Biochemist: This site mixes greasy helical surface with charged arginines, a lysine and an aspartate. How does a nanobody cover the hydrophobic parts without stranding those charges? The target is an anti-sigma factor antagonist from Eubacteriales.

Target sequence: MAVAYTTHNRMLTVALSGDIDHHRVKGLVQDLEREIDEVLPRQLIVDCAGITFMDSSGIAVLLRLWQRMEELAGTIQVTGLPDQPARVLRAAGLQRLIPLT

Starting nanobody: EVQLVESGGGVVQPGGSLRLSCAASGFTVSKYLMHWVRQAPGKGPEWVSSITAKRGIELYADSVKGRFTISRDNSKNTLYLQMNSLRPEDTALYYCARTGPPGSYDSSNPFGFDYSSQGTLVTVSS

The predicted pose of the binder on its target:
Amino acid sequence: MAVAYTTHNRMLTVALSGDIDHHRVKGLVQDLEREIDEVLPRQLIVDCAGITFMDSSGIAVLLRLWQRMEELAGTIQVTGLPDQPARVLRAAGLQRLIPLT
Amino acid sequence: EVQLVESGGGVVQPGGSLRLSCAASGFTVSKYLMHWVRQAPGKGPEWVSSITAKRGIELYADSVKGRFTISRDNSKNTLYLQMNSLRPEDTALYYCARTGPPGSYDSSNPFGFDYSSQGTLVTVSS
């Protein structure tokens, strides 16, 4: 599991790569929340192109990020979804809260 | 002090129903993103369902969609999970959890919740 951050103005891009499962998401949430607190972004982009596998842990992480952006009165979107993670997120109905493009 | 206390687990035949309750104290349930999670014997935790704070949007794992319903009762400050058409693969320890305010983390929680209940066992067998 690897995370890379890019900031431009008030836009924070988070590139995720590797497997997202319950073993690997623990430190991820803490790292993501800290970076968001530092940047206070108006827009959060979660780039999932490098994700190789996602279980239900990915839904919980994204819901937490969605809630945080609601608190900041900002926006969130997910981009670059490979087929398997896209199926997981859409089956859960996450597109009702977060644009999945 | 924040506490989550769940109840309603037990042994039930396949096809049966159970309603789990999660009574909250120290906070108002409707103001937080709330979750149900389960852990089957020998498996990792699995997210089951969530309900959002203000708009009350319900989300479900594909494995339970159409059979389980998350809800809350603000007068009792309680979160519920109605489980219908239960299957043996639903056998697990079920617990409720809260997503806390910014900067609140429980390092023992794989999903970043700040508080979780201890869990109630649901066994589905004939």
């Amino acid at each position: 599991m690897a995370v890379a951050y890019t900031t431009h103005n008030r836009m924070l891009t988070v590139a995720l790569s590797g497997d997202i499962d319950h073993h690997r998401v623990k430190g991820l949430v803490q790292d993501l929340e800290r970076e968001i607190d530092e940047v206070l972004p108006r827009q959060l982009i979660v780039d999932c192109a490098g994700i190789t596998f996602m279980d239900s842990s990915g839904i919980a992480v994204l819901l937490r990020l969605w809630q945080r952006m609601e608190e900041l009165a900002g926006t969130i979107q997910v981009t670059g979804l490979p087929d398997q993670p896209a199926r997981v997120l859409r089956a859960a109905g996450l597109q009702r809260l977060i644009p999945l493009t | 002090e924040v506490q989550l206390v769940e109840s309603g687990g037990g042994v039930v035949q396949p096809g049966g129903s159970l309603r789990l309750s999660c009574a909250a104290s120290g906070f108002t349930v409707s103001k937080y993103l709330m979750h149900w999670v389960r852990q089957a014997p020998g498996k990792g935790p699995e997210w089951v369902s969530s309900i959002t704070a203000k708009r009350g949007i319900e989300l479900y794992a594909d494995s339970v969609k159409g059979r389980f319903t998350i809800s809350r009762d603000n007068s009792k400050n309680t979160l519920y999970l109605q489980m219908n058409s239960l299957r043996p693969e639903d056998t697990a320890l079920y617990y409720c959890a809260r997503t806390g305010p910014p900067g609140s983390y429980d390092s023992s929680n794989p999903f970043g919740f700040d508080y979780s209940s201890q869990g109630t066992l649901v066994t589905v067998s004939s």

Structural biologist: The structures here are computed, so every effect on binding is a prediction rather than a measurement. Numbering is sequential along each chain, with no antibody scheme. All mutations are in the binder, and each trial is made on the running best and compared with it.

Biochemist: What about S50K with R55K? S50 grazes target L63, and R55 sits at the fringe of target W66 and L97.

Structural biologist: The pair is predicted to impair binding severely. No reliable bound arrangement emerges, so there are no new contacts to read. A long, charged lysine may fit poorly beside target L63, but neither mutation is tested alone.

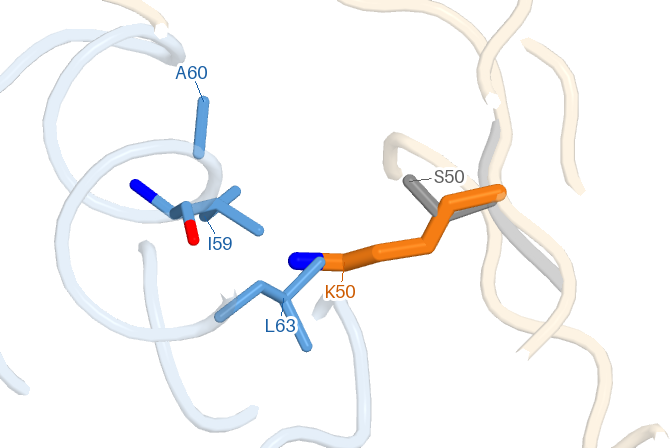
S50K, overlaid on the earlier pose near target I59, A60 and L63, with the old side chain gray, the new one orange and target residues blue. The close-ups each come from a single predicted structure, whose polar contacts are dashed; a bond that most other predictions lack is treated as absent in the text.

Biochemist: And T52W, P102R and Y105K? T52 rests on target W66, P102 on target R68 and E71, and Y105 on target Q30, E33 and R64.

Structural biologist: Together they are predicted to impair binding greatly. W52 meets target W66 and Q67, while K105 finds no steady partner. R102 forms a salt bridge with target D37 but lies near target R68. That repulsion and the lost tyrosine contacts may outweigh the gains, which include a bridge from binder R55 to target E70.

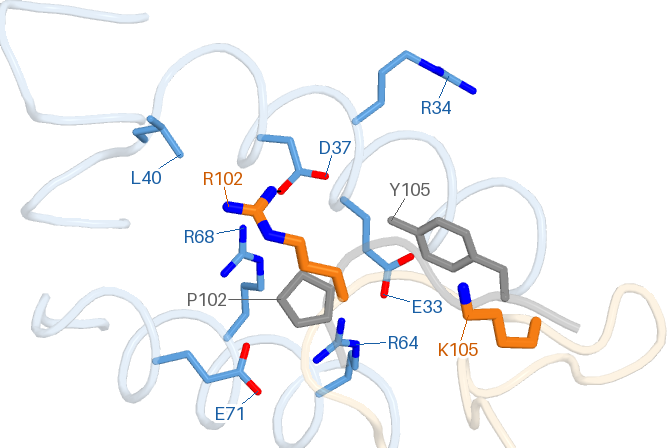
P102R and Y105K, with target residues including E33, D37, R64 and R68.

Biochemist: How do L33F, E58R and L59T fare? L33 touches target L63, the E58 backbone hydrogen-bonds to target R96, and L59 lies against target L63 and G93.

Structural biologist: A large impairment of binding is predicted, and the nanobody cannot be placed with confidence. Threonine may cover less hydrophobic surface than L59, though the added ring or the charge reversal could also matter.

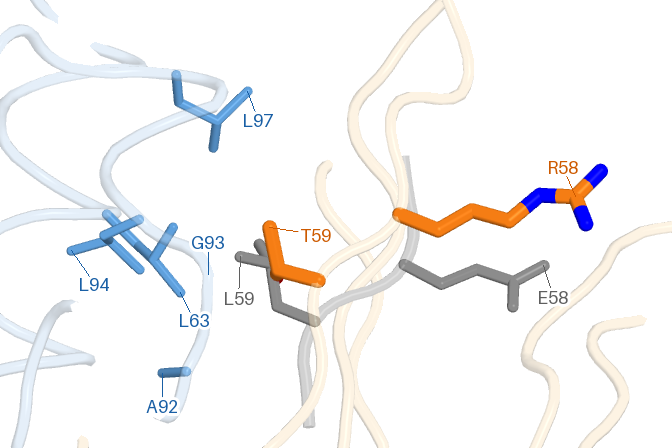
L59T and E58R, with target L63, G93 and L97.

Biochemist: Take T52I, L59W and Y105A, which change the residues lying on target W66, on target L63 and G93, and on target Q30, E33 and R64.

Structural biologist: These are predicted to impair binding sharply, with no dependable model of the complex. Tryptophan might be too bulky at binder position 59, but that is conjecture. The starting design remains the running best.

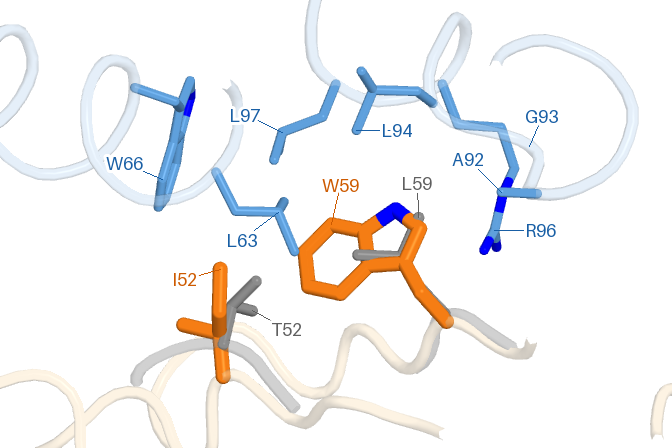
L59W and T52I, with target L63, W66, G93 and L97.

Biochemist: What does Y105S do alone, taking the ring away from target Q30, E33 and R64?

Structural biologist: It is predicted to improve binding and joins the running best. S105 touches target V29 and hydrogen-bonds to target E33. Binder S104 and the P101 backbone gain hydrogen bonds to target R64, and binder T99 reaches target Q67, although binder P102 leaves target E71. A small hydroxyl side chain probably suits the glutamate while letting the CDR3 loop settle around the arginine.

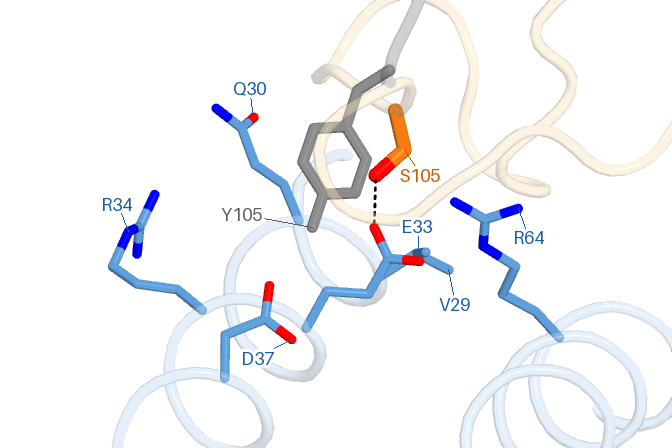
Y105S, with target V29, Q30, E33 and R64.

Biochemist: Consider Y32Q, P102L and G112V. Y32 has no steady contact, P102 touches target R68, and the G112 backbone hydrogen-bonds to target R64.

Structural biologist: Binding is predicted to improve, so all three carry forward. V112 keeps the hydrogen bond and nestles against target V25, V29, A60 and R64. L102 spans target E33, D37 and R68, while Q32 stays unengaged. The binder's N109 backbone gains a bond to target K26, though the two recently added bonds to target R64 disappear. Valine filling a hydrophobic space is a plausible cause, but no mutation is isolated.

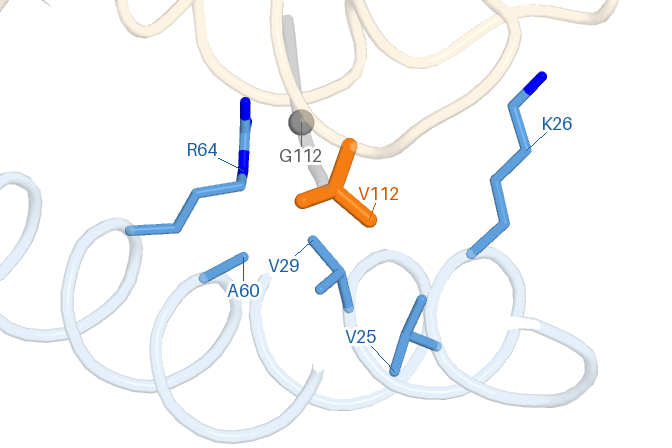
G112V, with target V25, V29, A60 and R64.

Biochemist: Suppose L102P comes with F113I. L102 contacts target E33, D37 and R68, and F113 contacts target A60 and R64.

Structural biologist: That is predicted to impair binding substantially. Proline retains only target R68, and isoleucine only target R64. The backbone bonds from binder W47 to target S56 and from binder N109 to target K26 also go. Thinner packing at either position may loosen the wider interface.

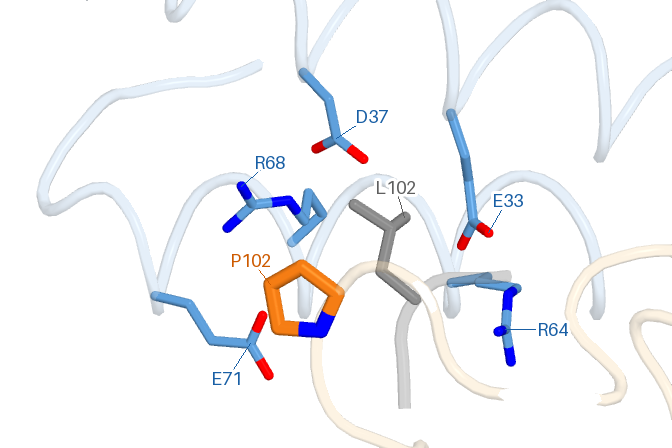
L102P, with target E33, D37 and R68.

Biochemist: What happens with S108D, where the serine only brushes target K26?

Structural biologist: Predicted binding is essentially unchanged, and the running best keeps serine. D108 makes no steady contact, not even with that lysine. The serine presumably contributes little, and a nearby opposite charge does not guarantee a salt bridge.

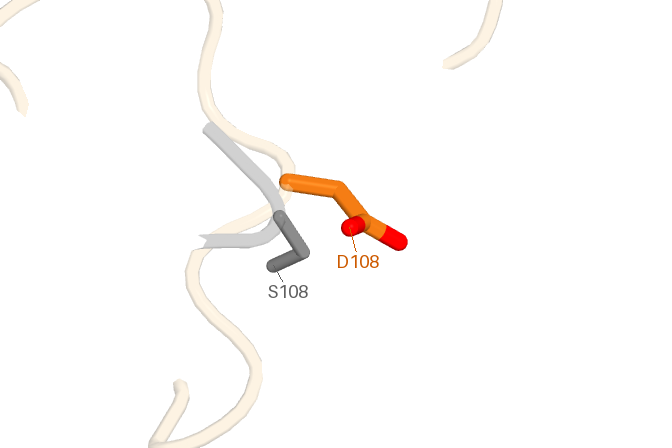
S108D, with no target residue close enough to be drawn.

Biochemist: And S50L by itself? This serine is just within reach of target L63.

Structural biologist: It is predicted to impair binding drastically, leaving no trustworthy pose. Since the variant with lysine here behaves similarly, I infer that the position has room only for a small side chain, although no contacts are available to confirm it.

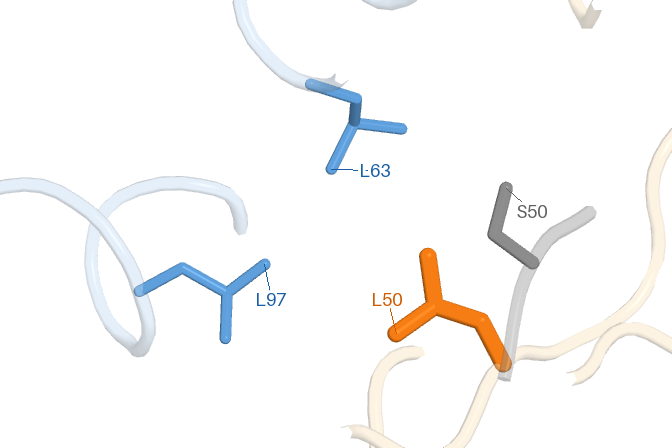
S50L, with target L63 and L97.

Biochemist: How about L59M, T99Y and S108W? L59 now lies on target G93 and L97, T99 on target R64 and Q67, and S108 skims target K26.

Structural biologist: The combination is predicted to impair binding heavily. M59 meets target L63, L94 and L97, Y99 adds a hydrogen bond to the backbone of target A60, and W108 reaches target E33 and R64. However, binder V112 loses target V25 and V29, and binder N109 loses target K26. The new rings may pull the loop off its hydrophobic seat.

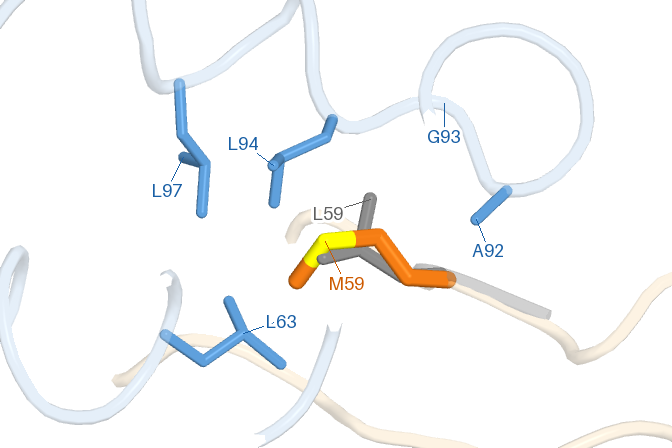
L59M, with target L63, G93, L94 and L97.

Biochemist: What of L59F, T99N and F111I? L59 and T99 start with those same partners, and F111 covers target V25, S57 and A60.

Structural biologist: Here the prediction is strongly impaired binding. F59 adds target L63, L94 and R96, but N99 keeps only target R64, and I111 has no stable contact. Binder H35 and W47 also lose target L63. Removing the ring at 111 or crowding the neighbors of 59 could be responsible.

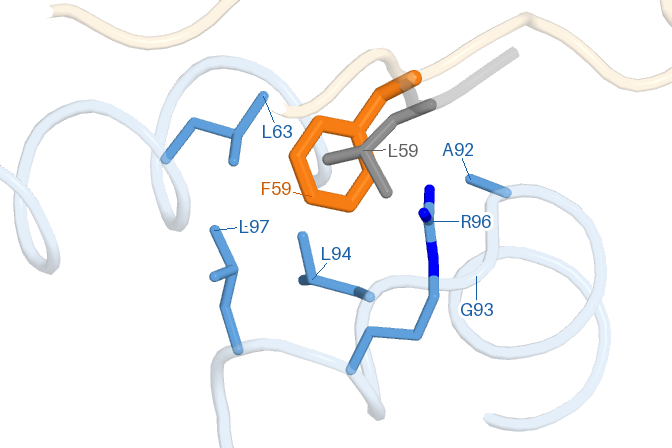
L59F, with target L63, G93, L94, R96 and L97.

Biochemist: Now L33F, E58W and N109Q. L33 sits against target L63, W66 and Q67, while E58 and N109 bond through their backbones to target R96 and K26, respectively.

Structural biologist: This set is predicted to impair binding. All three positions keep their contacts, as backbone bonds often can when side chains change. Yet binder H35 loses target L63, and binder T52 loses target W66. Perhaps the rigid phenylalanine nudges them away, though its effect is not separated from the others.

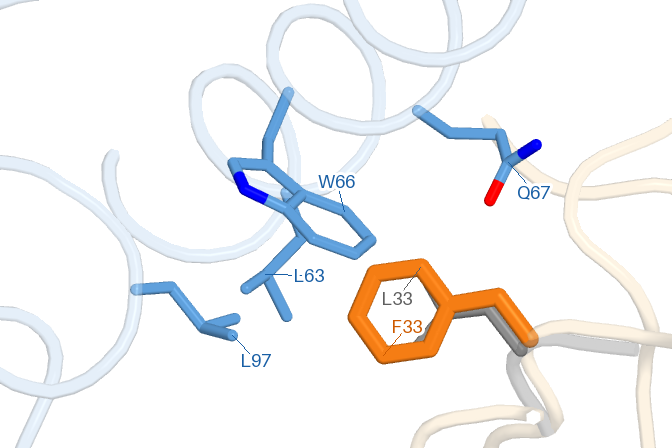
L33F, with target L63, W66 and Q67.

Biochemist: What follows from L59E and G100Y? L59 rests on target G93 and L97, and G100 scarcely meets target R64.

Structural biologist: They are predicted to impair binding severely, and the complex has no well-defined geometry. Burying a carboxylate against nonpolar surface is generally costly, and tyrosine may not fit where glycine does. Either could explain it.

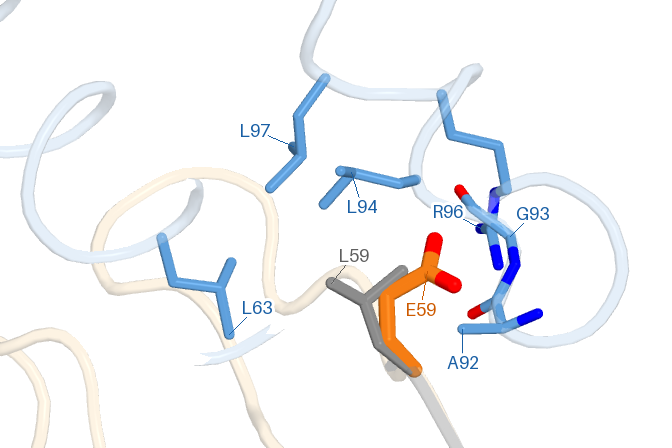
L59E, overlaid on the earlier pose near target L63, G93 and L97.

Biochemist: And G100N with L102F, given the glycine's faint contact with target R64 and the leucine's packing against target E33, D37 and R68?

Structural biologist: Impaired binding is the prediction. N100 makes a backbone hydrogen bond to target R64, and F102 adds target I36. Elsewhere, the binder's backbone bonds to target S56 and K26 vanish, and binder H35 leaves target L63. The local gains seem to come at the expense of the overall fit.

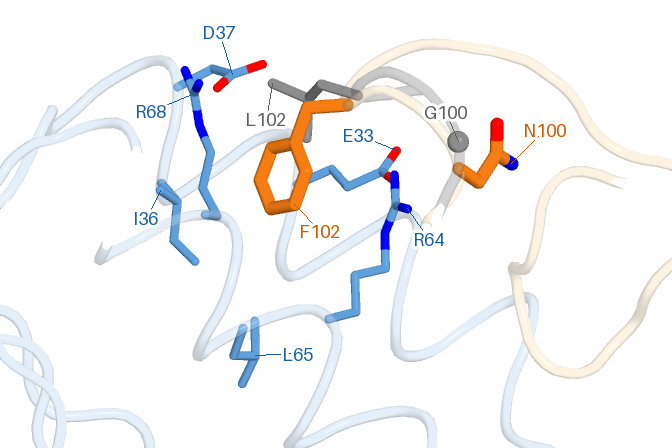
L102F and G100N, with target E33, I36, D37, R64 and R68.

Biochemist: What about L33M and P110N? L33 touches target L63, W66 and Q67, while P110 has no consistent partner at this stage.

Structural biologist: The pair is predicted to improve binding, and both enter the running best. M33 holds target L63 and W66, and N110 just grazes target K26. Binder positions 33 and 99 lose target Q67, but binder V112 gains target V61 and binder D114 forms a salt bridge with target R64. Flexible methionine, release of proline's backbone constraint, or both may permit closer seating.

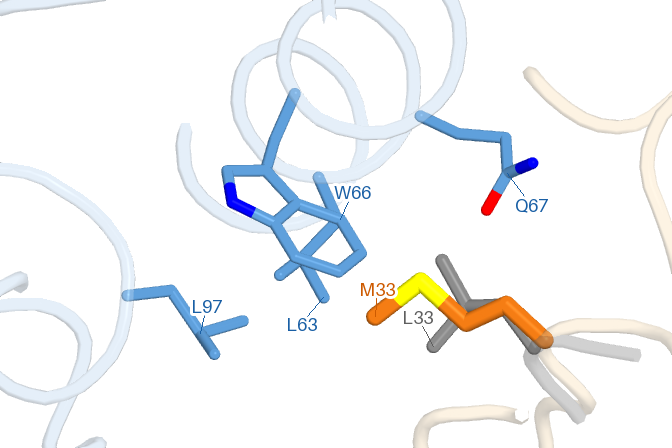
L33M, with target L63, W66 and Q67.

Biochemist: What does V112I do? The valine contacts target V25, V29, A60, V61 and R64, with a backbone hydrogen bond to that arginine.

Structural biologist: That single extra carbon is predicted to impair binding. I112 keeps the hydrogen bond and the nonpolar partners but no longer packs against target R64. This suggests a snug space that valine already fills.

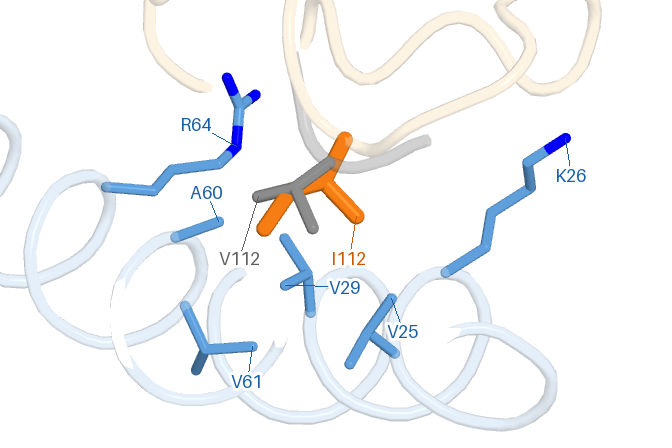
V112I, with target V25, V29, A60, V61 and R64.

Biochemist: And I57W, where the isoleucine leans on target L97?

Structural biologist: On its own it is predicted to impair binding greatly. W57 touches target R96 as well as L97, but binder L59 shifts from target L63 and G93 to target L94. The large indole probably displaces that leucine from a more favorable position.

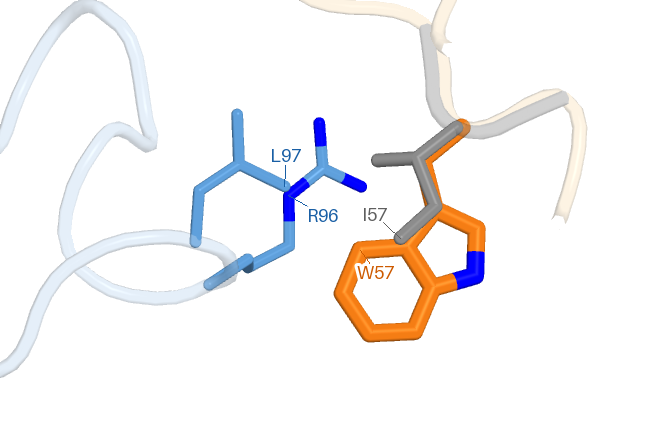
I57W, with target R96 and L97.

Biochemist: How does I57W behave alongside L59W and L102Q? In the running best, I57 touches target L97, L59 touches target L63, G93 and L97, and L102 touches target R68.

Structural biologist: Binding is predicted to be badly impaired, with no credible placement on the target. Two neighboring tryptophans may overcrowd the patch, and the glutamine's part is unknown.

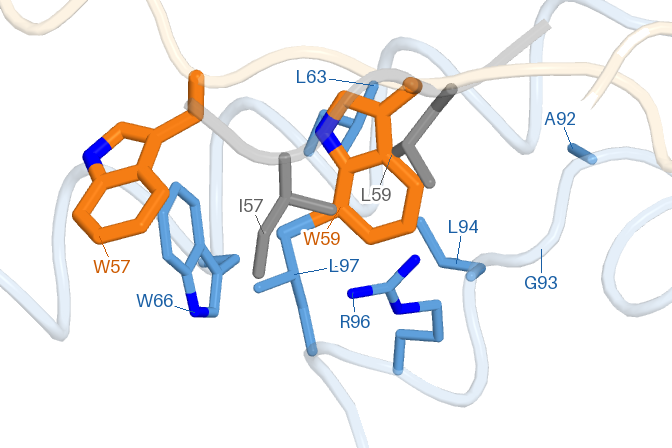
L59W and I57W, with target L63, G93, R96 and L97.

Biochemist: What about T52I with L59N? T52 lies against target W66 and L97, and L59 against target L63, G93 and L97.

Structural biologist: These are predicted to impair binding steeply, and the pose is too uncertain to interpret. Asparagine may leave an unsatisfied amide among the target's leucines, but T52I could contribute too.

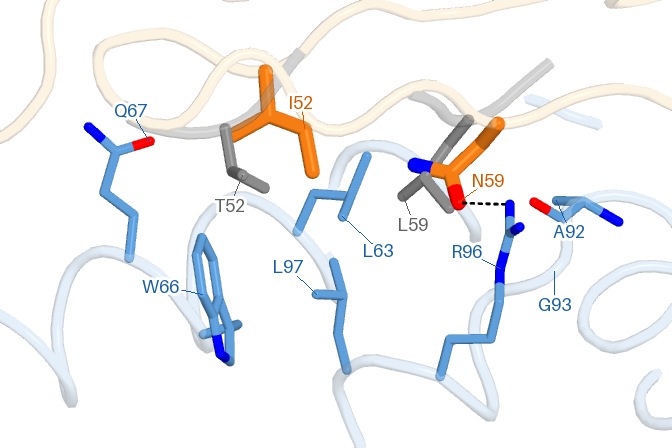
L59N and T52I, with target L63, W66, G93 and L97.

Biochemist: Which design is best overall?

Structural biologist: The one carrying Y32Q, L33M, P102L, Y105S, P110N and G112V. Together they are predicted to improve binding greatly over the start, and the interface is modeled with confidence.

Final sequence: EVQLVESGGGVVQPGGSLRLSCAASGFTVSKQMMHWVRQAPGKGPEWVSSITAKRGIELYADSVKGRFTISRDNSKNTLYLQMNSLRPEDTALYYCARTGPLGSSDSSNNFVFDYSSQGTLVTVSS

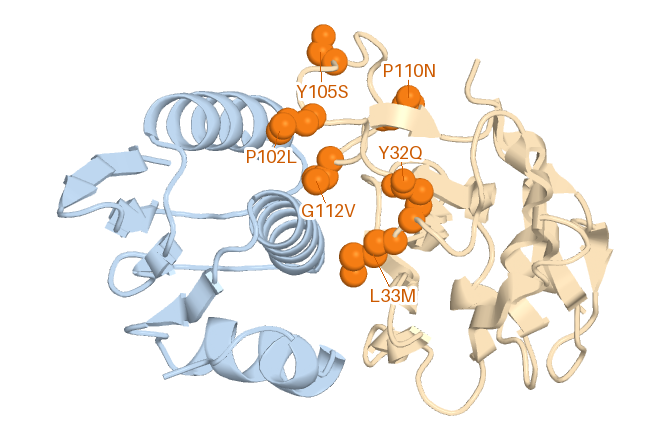
The whole final complex, with the target pale blue, the binder pale orange and side chains that differ from the start as orange spheres.

Biochemist: So what does this target want from a binder?

Structural biologist: The predictions favor closely fitted, mostly nonpolar side chains on two patches. Binder M33, H35, W47, T52, I57 and L59 cover the surface around target L63, W66 and L97. Binder F111, V112 and F113 gather around target A60, with valine preferred over isoleucine beside target V25, V29 and V61.

Polar contacts frame those patches. Target R64 takes a salt bridge from binder D114 and a backbone bond from binder V112. The binder's W47 and E58 backbones bond to target S56 and R96, and binder K65 bonds to the backbone of target A91. At binder position 105, serine is favored over tyrosine.

On the binder, the predictions argue against enlarging S50 or putting tryptophan at 57. They also favor keeping L59 and the rings at 111 and 113, although those are only changed alongside other mutations. Above all, they disfavor bulk that gains a local contact while dislodging its neighbors.